# Designing a nanobody against an Lrp/AsnC family regulator

The target is a bacterial Lrp/AsnC family transcriptional regulator: MKDRQKRCKMRARHKRDKGYLFRIPGGMNMVKGYVLISLVPGLEENTLSQVRVIPGVKDVTLVFGRWDALVEVKSKTLHELSRLIISQIRGLQGIQSTETLVSGEL

The starting nanobody, numbered sequentially like the target, is: QVQLQESGGGLVQAGGSLRLSCAASGSTSDIGAMGWYRQAPGKQRELVAVINSRGTYYADSVKGRFTISRDNAKNTVYLQMDSLRPEDTAVYYCNARAEYDPDVEYWGQGTQVTVSS

The two are predicted to dock like this:
């Protein structure tokens, strides 16, 4: 049964400083995140090809372990990043689960 | 705003070829991906192919027969359709998605492709 909803948790970290926002060096005030994904067996190459063509996806790296790939994503705002992940990444048939990490400033 | 104009549809015999074109105009710097969908009578619209700066994607039903390509200077995307089958008969729609706003899509009016047996 592939009709079960997968629960996806979006984690975001906000710093509430006066006039200070998280910034990506050299960027145009973009929000960067990373999405760990696990893939449905047999659909890996098809699914990765689909992820690579999603706007806002900047890189896809295969990894070994409990996750299958790490996806670098960028958006103008945290809200838009969340919508990209929910509507375009998680909506793909070949994705089993995701975990999102939003970049913090060091 | 982005406007999309398809061309190149028509009637072709099975085994033949057609090349679809989709020209984008307007705020084209906002576009993050372009592609083609198709809808046969009585069926839901289905994704055919997508292209952006990072790669291409093809539905399994067209892989190896269709090729998507782009000309960035002309803001135009092409779908080369070879070895056409009657099952490829559909209205083909150009689609563009915004790079940084995931809810923003643009659609062309569609161009008919008919493949006779």
């Amino acid at each position: 049964m592939k009709d079960r909803q997968k629960r996806c948790k979006m984690r975001a970290r906000h710093k509430r400083d006066k006039g200070y926002l998280f910034r990506i060096p050299g960027g145009m005030n973009m929000v960067k995140g990373y999405v760990l994904i696990s893939l449905v067996p047999g659909l890996e190459e098809n699914t990765l090809s689909q992820v690579r063509v999603i706007p806002g996806v900047k890189d896809v790296t295969l990894v070994f372990g409990r996750w299958d790939a790490l996806v670098e994503v960028k958006s103008k705002t945290l809200h838009e990043l969340s919508r990209l992940i929910i509507s375009q990444i998680r909506g793909l048939q070949g994705i089993q689960s995701t975990e999102t990490l939003v970049s913090g400033e060091l | 705003q982005v406007q999309l104009q398809e061309s190149g549809g028509g009637l072709v015999q099975a085994g033949g070829s057609l090349r679809l074109s989709c020209a984008a105009s307007g705020s084209t710097s906002d576009i993050g991906a372009m592609g083609w969908y198709r809808q046969a009578p009585g069926k839901q619209r289905e994704l055919v192919a997508v292209i952006n700066s990072r790669g291409t994607y093809y539905a399994d039903s067209v892989k190896g027969r269709f090729t998507i390509s782009r000309d960035n200077a002309k803001n135009t995307v092409y779908l080369q359709m070879d070895s056409l089958r009657p099952e490829d008969t559909a209205v083909y729609y150009c689609n563009a998605r915004a790079e940084y706003d995931p809810d923003v899509e643009y659609w062309g009016q569609g161009t008919q492709v008919t493949v006779s047996s």

All structures and outcomes here come from prediction rather than measurement, and real binding may differ.

## CDR2 and its surroundings

What does S53E/Y57F do to the starting binder?

Prediction: The design is far more likely to bind, by the model, and becomes the baseline. Binder S53 had no lasting contact, whereas E53 rests against target F22. F57 covers target S49, Q50 and V53, as the tyrosine did. The pose shifts, bringing binder I31 against target L21 and F22, and binder M34 against L21. This design alone cannot say which substitution is responsible.

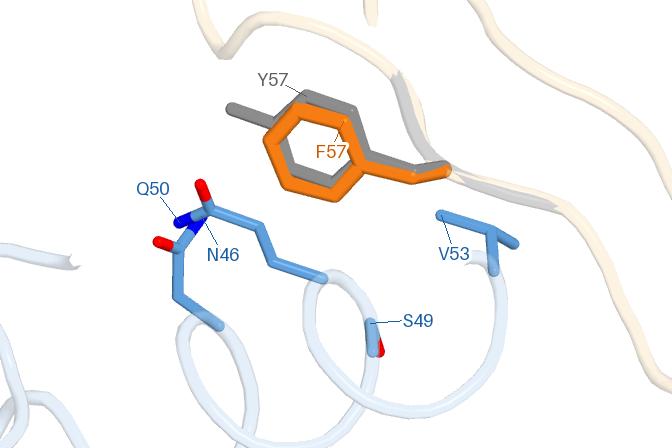
Y57F near target S49, Q50 and V53, with the old binder laid onto the new pose; old side chains are gray, new ones orange and target residues blue. Each close-up shows one of several predicted models, with close polar atoms joined by dashes; some don't hold up in repeat predictions, and the text doesn't count them.

What happens when F57Y restores the hydroxyl?

Prediction: The substitution is predicted to be tolerated, with little change, and the baseline keeps F57. Either ring lies against target S49, Q50 and V53. Since the hydroxyl hardly matters, the earlier gain probably comes from S53E.

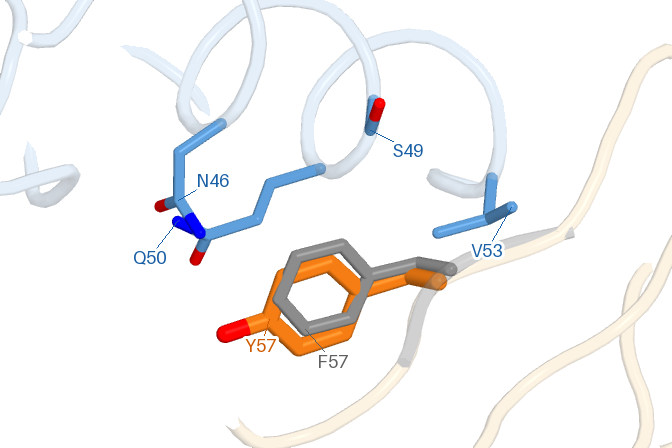
F57Y beside target N46, S49, Q50 and V53.

How does CDR2 respond to G55N?

Prediction: G55N is predicted to stabilize the complex, and this design becomes the baseline. The glycine only grazed target V53, while the asparagine leans on target R52. That added contact seems to outweigh some losses: binder N52 gives up its hydrogen bond to the backbone of target V53, and binder R54 no longer bonds to or touches target V57.

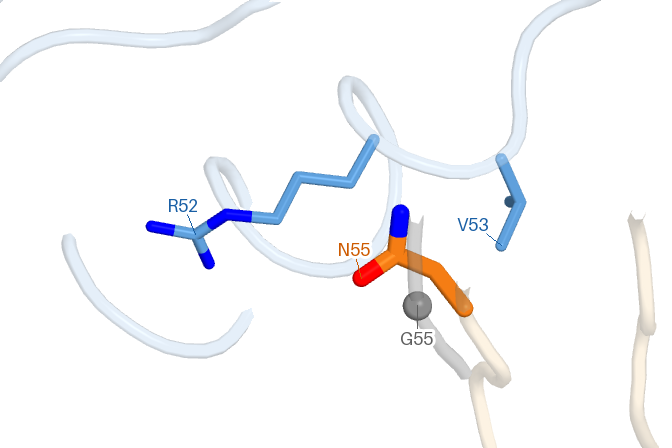
G55N with target R52 and V53.

## The CDR3 loop

What follows when Y100A trims a CDR3 ring to a methyl group?

Prediction: The substitution is computed to be highly unfavorable and is dropped. The tyrosine spans target I24, P25, M30 and K76, while alanine meets only M28. Binder M34 picks up target F22, but this apparently cannot replace the broad surface the ring covered.

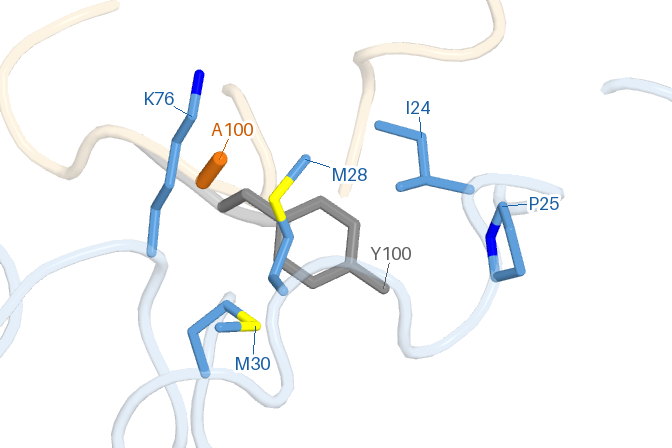
Y100A among target I24, P25, M28, M30 and K76.

And R97S, at the base of the same loop?

Prediction: The model makes this binder much less likely to bind, so R97 stays. The arginine hydrogen-bonds to target Q88, whereas serine merely brushes target P55. Reaching Q88 probably takes a long polar side chain.

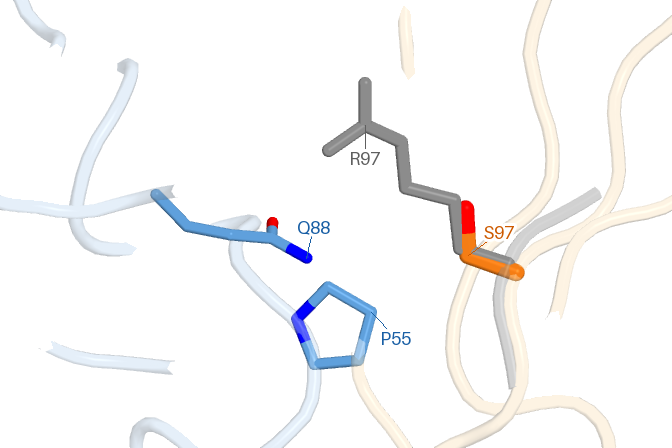
R97S with target P55 and Q88.

What about Y100K, which puts a flexible cation in place of the ring?

Prediction: Y100K is predicted to be severely damaging and is discarded. The model cannot place this binder reliably, so there are no new contacts to read. Lysine lacks the flat face that tyrosine offers target I24, P25 and M30, and its charge might be repelled by target K76.

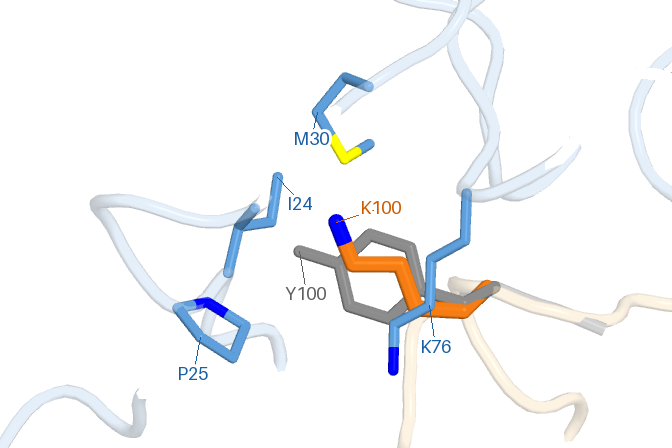
Y100K laid onto the earlier pose, near target I24, P25, M30 and K76.

## The two target helices and the loops beside them

How does the binder fare with F57L in CDR2 and D103H in CDR3?

Prediction: The pair is predicted to destabilize the complex greatly, and the baseline stands. L57 keeps the ring's partners, target S49, Q50 and V53. H103 trades the salt bridge with target R83 for hydrogen bonds to E80 and R83, and also lies against R83.

The pose moves too. Binder I31, M34 and E53 gain contacts along target G19 to F22, while binder A33, N52 and R70 lose target P55, V53 and F22, respectively. Neither substitution can be singled out.

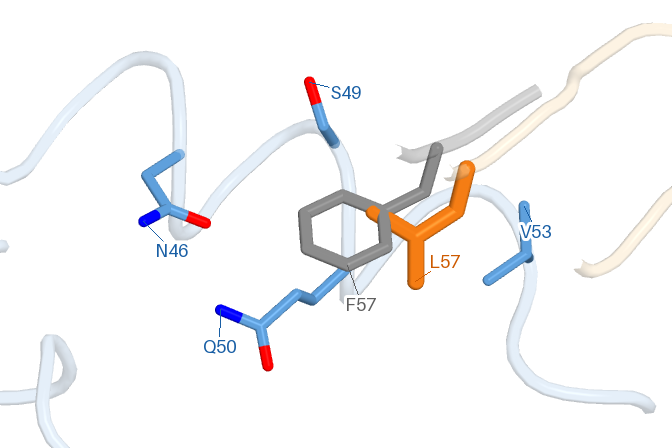
F57L near target N46, S49, Q50 and V53.

What comes of adding aromatic rings through V50F/P102Y?

Prediction: Binding is far less likely, by the model, and neither is kept. In the baseline, binder V50 touches target V53, while P102 nestles against target E80, R83 and L84 and hydrogen-bonds through its backbone to Q88. The variant has no dependable placement. Either ring might crowd a site suited to a compact residue.

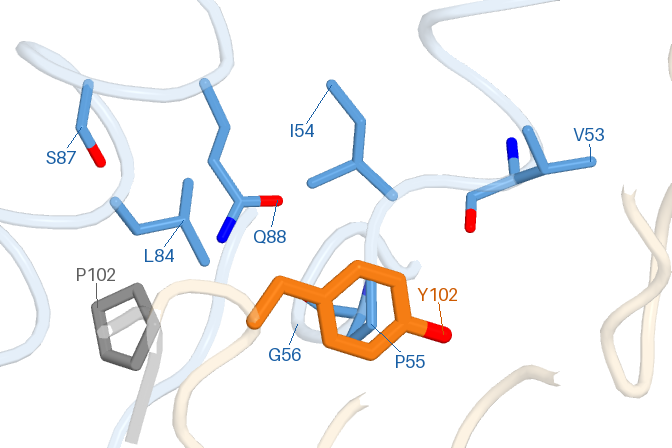
P102Y laid onto the earlier pose, near target P55, L84, S87 and Q88.

How does E99I, an exchange of acid for hydrocarbon, play out?

Prediction: E99I is computed to be very unfavorable, so the glutamate remains. Binder E99 forms a salt bridge with target K58 and rests against I24 and P55. Isoleucine shows only a backbone-to-backbone hydrogen bond with target G56. The site seems to need glutamate's reach and charge.

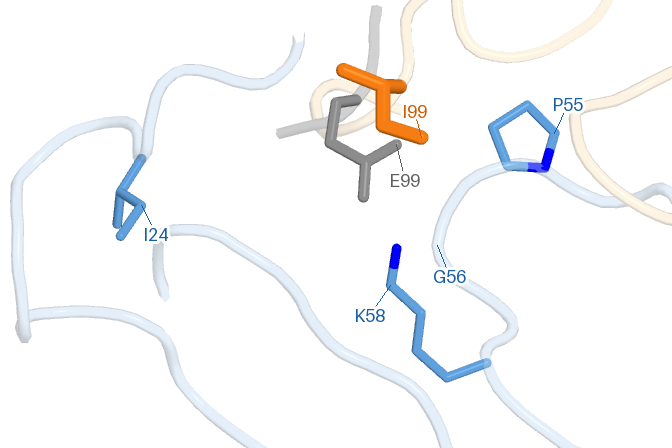
E99I with target I24, P55, G56 and K58.

What does D101Y do to a nearby acid in CDR3?

Prediction: It is predicted to be tolerated but essentially neutral, and the baseline retains D101. The aspartate sits near the like charge of target E80. Tyrosine removes that pairing and lies against target K76 and E80. This looks helpful on paper, yet brings no clear gain.

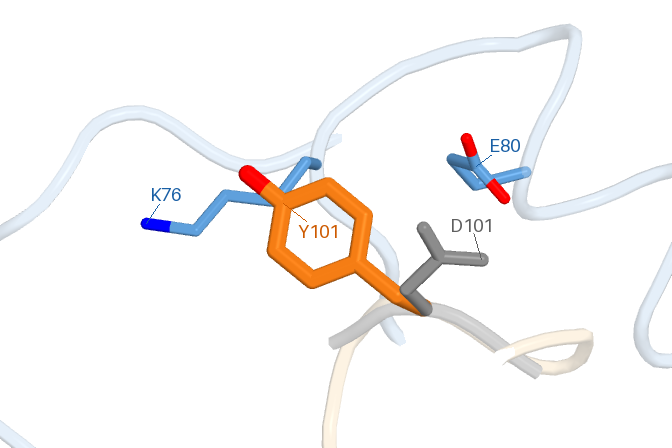
D101Y beside target K76 and E80.

What is the effect of P102W?

Prediction: A large destabilization of the complex is predicted, and proline stays. Tryptophan hydrogen-bonds to the backbone of target E80 and touches R83, S87 and Q88, but loses proline's contact with L84 and its backbone bond to Q88. Proline's compact, rigid ring may set a loop shape that these new contacts cannot make up for.

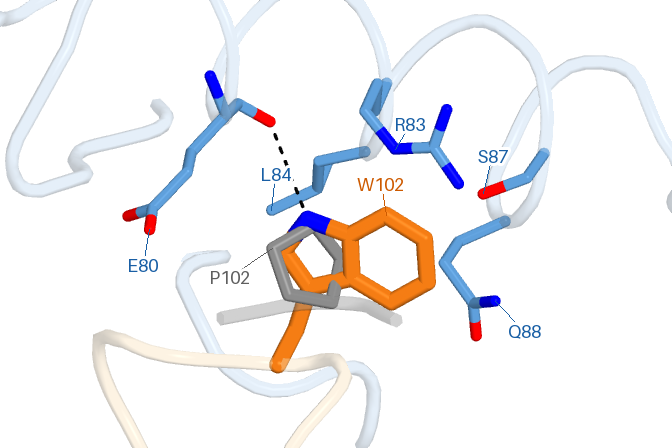
P102W against target E80, R83, L84, S87 and Q88.

## Nonpolar and charged contacts across the CDRs

Where does I31L/D103F, pairing CDR1 with CDR3, leave the binder?

Prediction: The combination is computed to be unfavorable and is set aside. Binder L31 touches target F22 but lacks the backbone hydrogen bond that I31 made to it. F103 lies against target R83 without the salt bridge. Binder M34 gains contact with F22, yet either lost polar interaction could explain the decline.

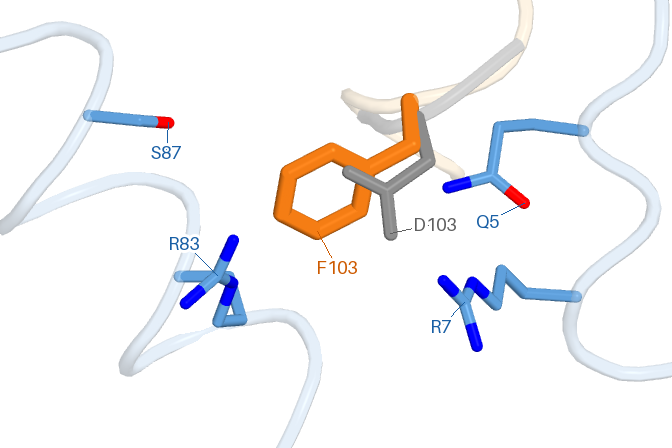
D103F near target R83 and S87, with the old binder laid onto the new pose.

What happens to the CDR3 tip with Y100F/D101S?

Prediction: This pair is predicted to be heavily damaging and is not carried forward. F100 keeps target M30 and K76 but loses I24 and P25, and S101 scarcely reaches target E80. The pose shifts, and binder framework residue R70 leaves target F22.

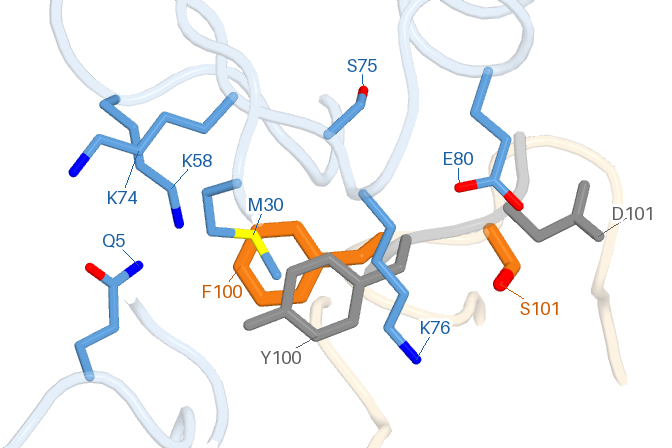
Y100F/D101S near target M30, K76 and E80.

How does Y100F behave alone?

Prediction: By the model, the binder is about as likely to bind as before, so the baseline keeps Y100. Phenylalanine holds target I24, M30 and K76 and exchanges P25 for M28, while binder M34 gains target F22. The ring appears to matter more than its hydroxyl.

The preceding loss therefore points to D101S, alone or in concert with Y100F. Since D101Y is tolerated, losing the charge is not a sufficient explanation.

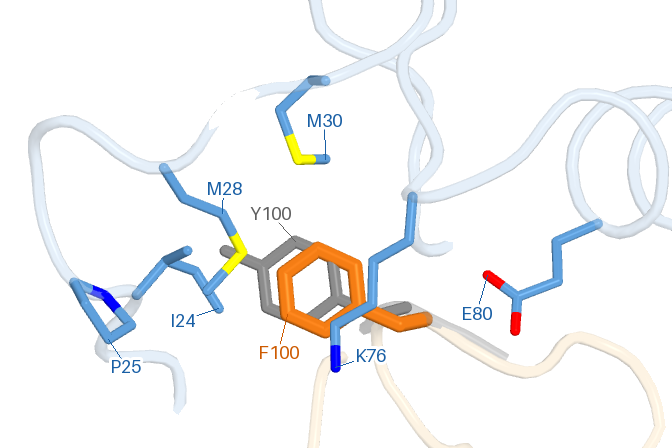
Y100F among target I24, P25, M28, M30 and K76.

What results when F57L is joined by A98W in CDR3?

Prediction: The design is computed to be strongly unfavorable and is left behind. L57 again meets target S49, Q50 and V53, and W98, like alanine, only skims target P55. Elsewhere, binder P102 leaves target E80 and R83 for P55, and binder N52 loses V53. Binder Y100 gains target M28, and D101 forms a salt bridge with R83. Tryptophan may displace CDR3, but its effect cannot be separated from the leucine's.

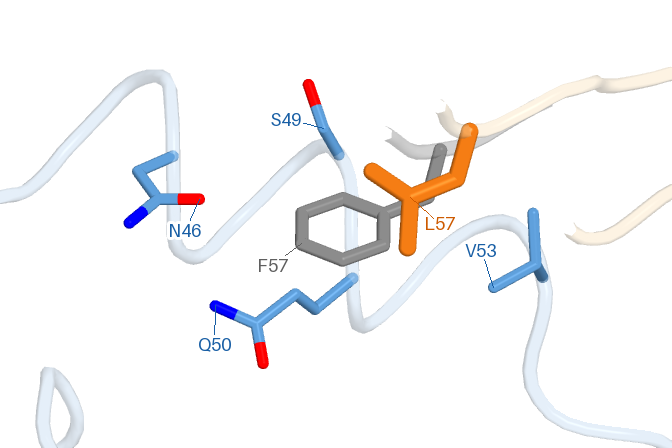
F57L beside target N46, S49, Q50 and V53.

## Small residues near target P55 and V53

What does G32F do in CDR1?

Prediction: G32F is predicted to destabilize the complex severely, and glycine is retained. Binder G32 makes only glancing contact with target F22 and P55, and with phenylalanine the model finds no trustworthy arrangement. There may be no room for a ring, or the loop may need glycine's backbone freedom.

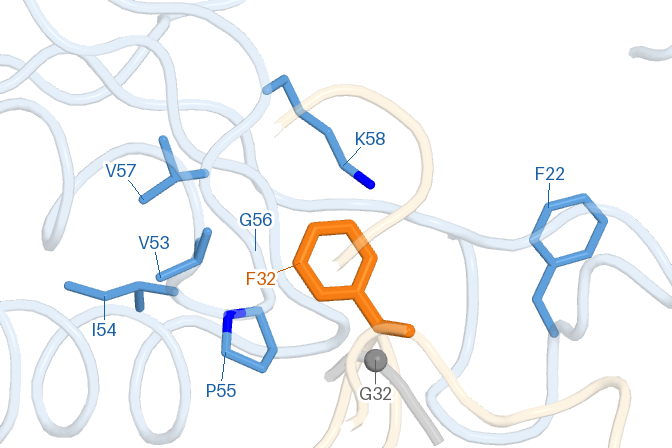
G32F near target F22, V53, I54 and P55.

And G32L together with Y58Q in CDR2?

Prediction: This binder is much less likely to bind, by the model, and the baseline holds. L32 presses against target P55, while position 58 loses its faint contact with target N46. In CDR3, binder E99 loses the K58 salt bridge, and P102 loses target E80 and its backbone bond to Q88. New contacts, binder Y100 with target G56 and P102 with Q88, do not appear to compensate. Bulk at position 32 is a plausible cause, though Y58Q may contribute.

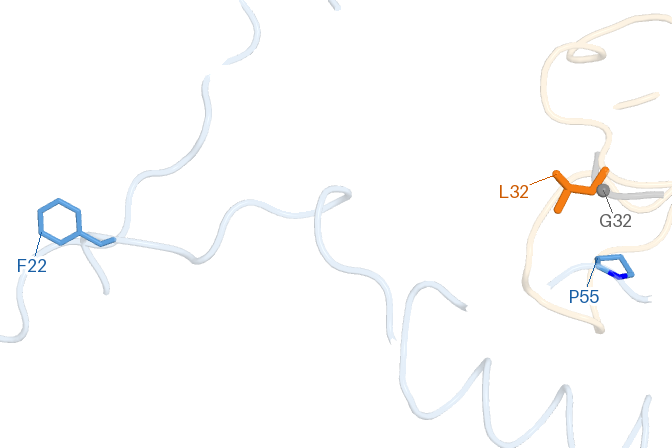
G32L with target F22 and P55.

How does CDR3 take A98L/Y100R?

Prediction: The pair is predicted to be very damaging, and neither is adopted. Leucine enlarges a residue that only brushed target P55, and arginine replaces the ring lying on target I24, P25, M30 and K76. The binder's position is too uncertain to assign contacts. The result echoes Y100K, but A98L could also be responsible.

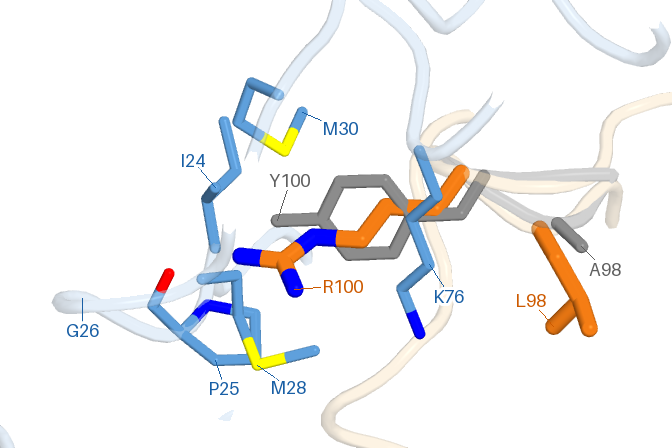
A98L/Y100R laid onto the earlier pose, near target I24, P25, M30 and K76.

What does V50S/N55D do to CDR2?

Prediction: The two together are computed to be unfavorable, so the baseline is unchanged. S50 still touches target V53, and D55 touches R52 without forming a salt bridge. Binder R54 even regains its bond to the backbone of target V57, and Y100 gains target M28. The contacts do not explain the decline.

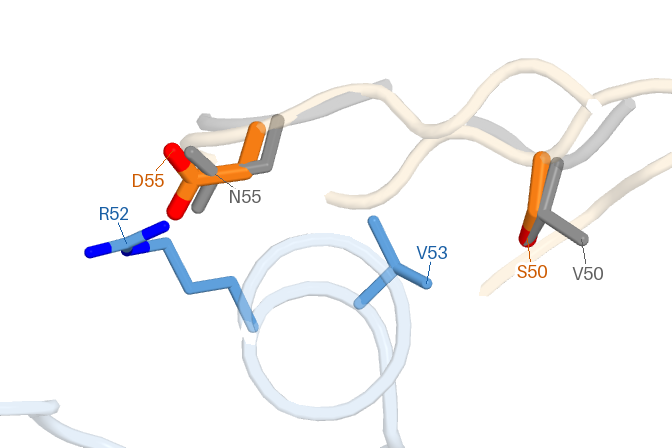
V50S/N55D with target R52 and V53.

## What this target wants

The best design carries S53E/G55N/Y57F and is far more likely to bind than the start, by the model, although its predicted interface is only moderately confident.

Its sequence is: QVQLQESGGGLVQAGGSLRLSCAASGSTSDIGAMGWYRQAPGKQRELVAVINERNTFYADSVKGRFTISRDNAKNTVYLQMDSLRPEDTAVYYCNARAEYDPDVEYWGQGTQVTVSS

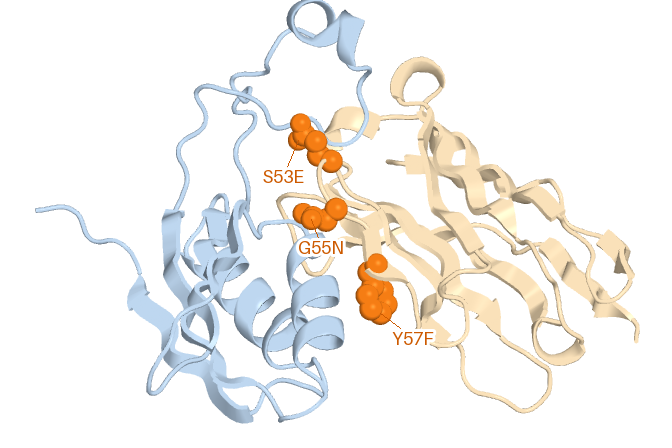
The final complex, with the target pale blue, the binder pale orange and side chains that differ from the start as orange spheres.

In the binder's CDR2, the predictions favor glutamate at 53 against target F22 and asparagine at 55 against target R52. Either phenylalanine or tyrosine serves at 57, over target S49, Q50 and V53. Binder I31, M34, R70 and N75 add contacts with target L21 and F22.

In CDR3, they favor a long polar arginine at 97 for target Q88, an acid at 99 for target K58, an aromatic ring at 100 for target I24, M30 and K76, and proline at 102 against the target helix bearing E80, R83 and L84. Aspartate at 103 pairs with target R83, though its replacements come only in combinations. Position 101 accepts aspartate or tyrosine.

The predictions argue against bulk at binder positions 32 and 102, and against a small or positively charged residue at 100. Larger residues at 50 and 98, leucine at 57 and serine at 101 also deserve caution, on the weaker evidence of paired substitutions.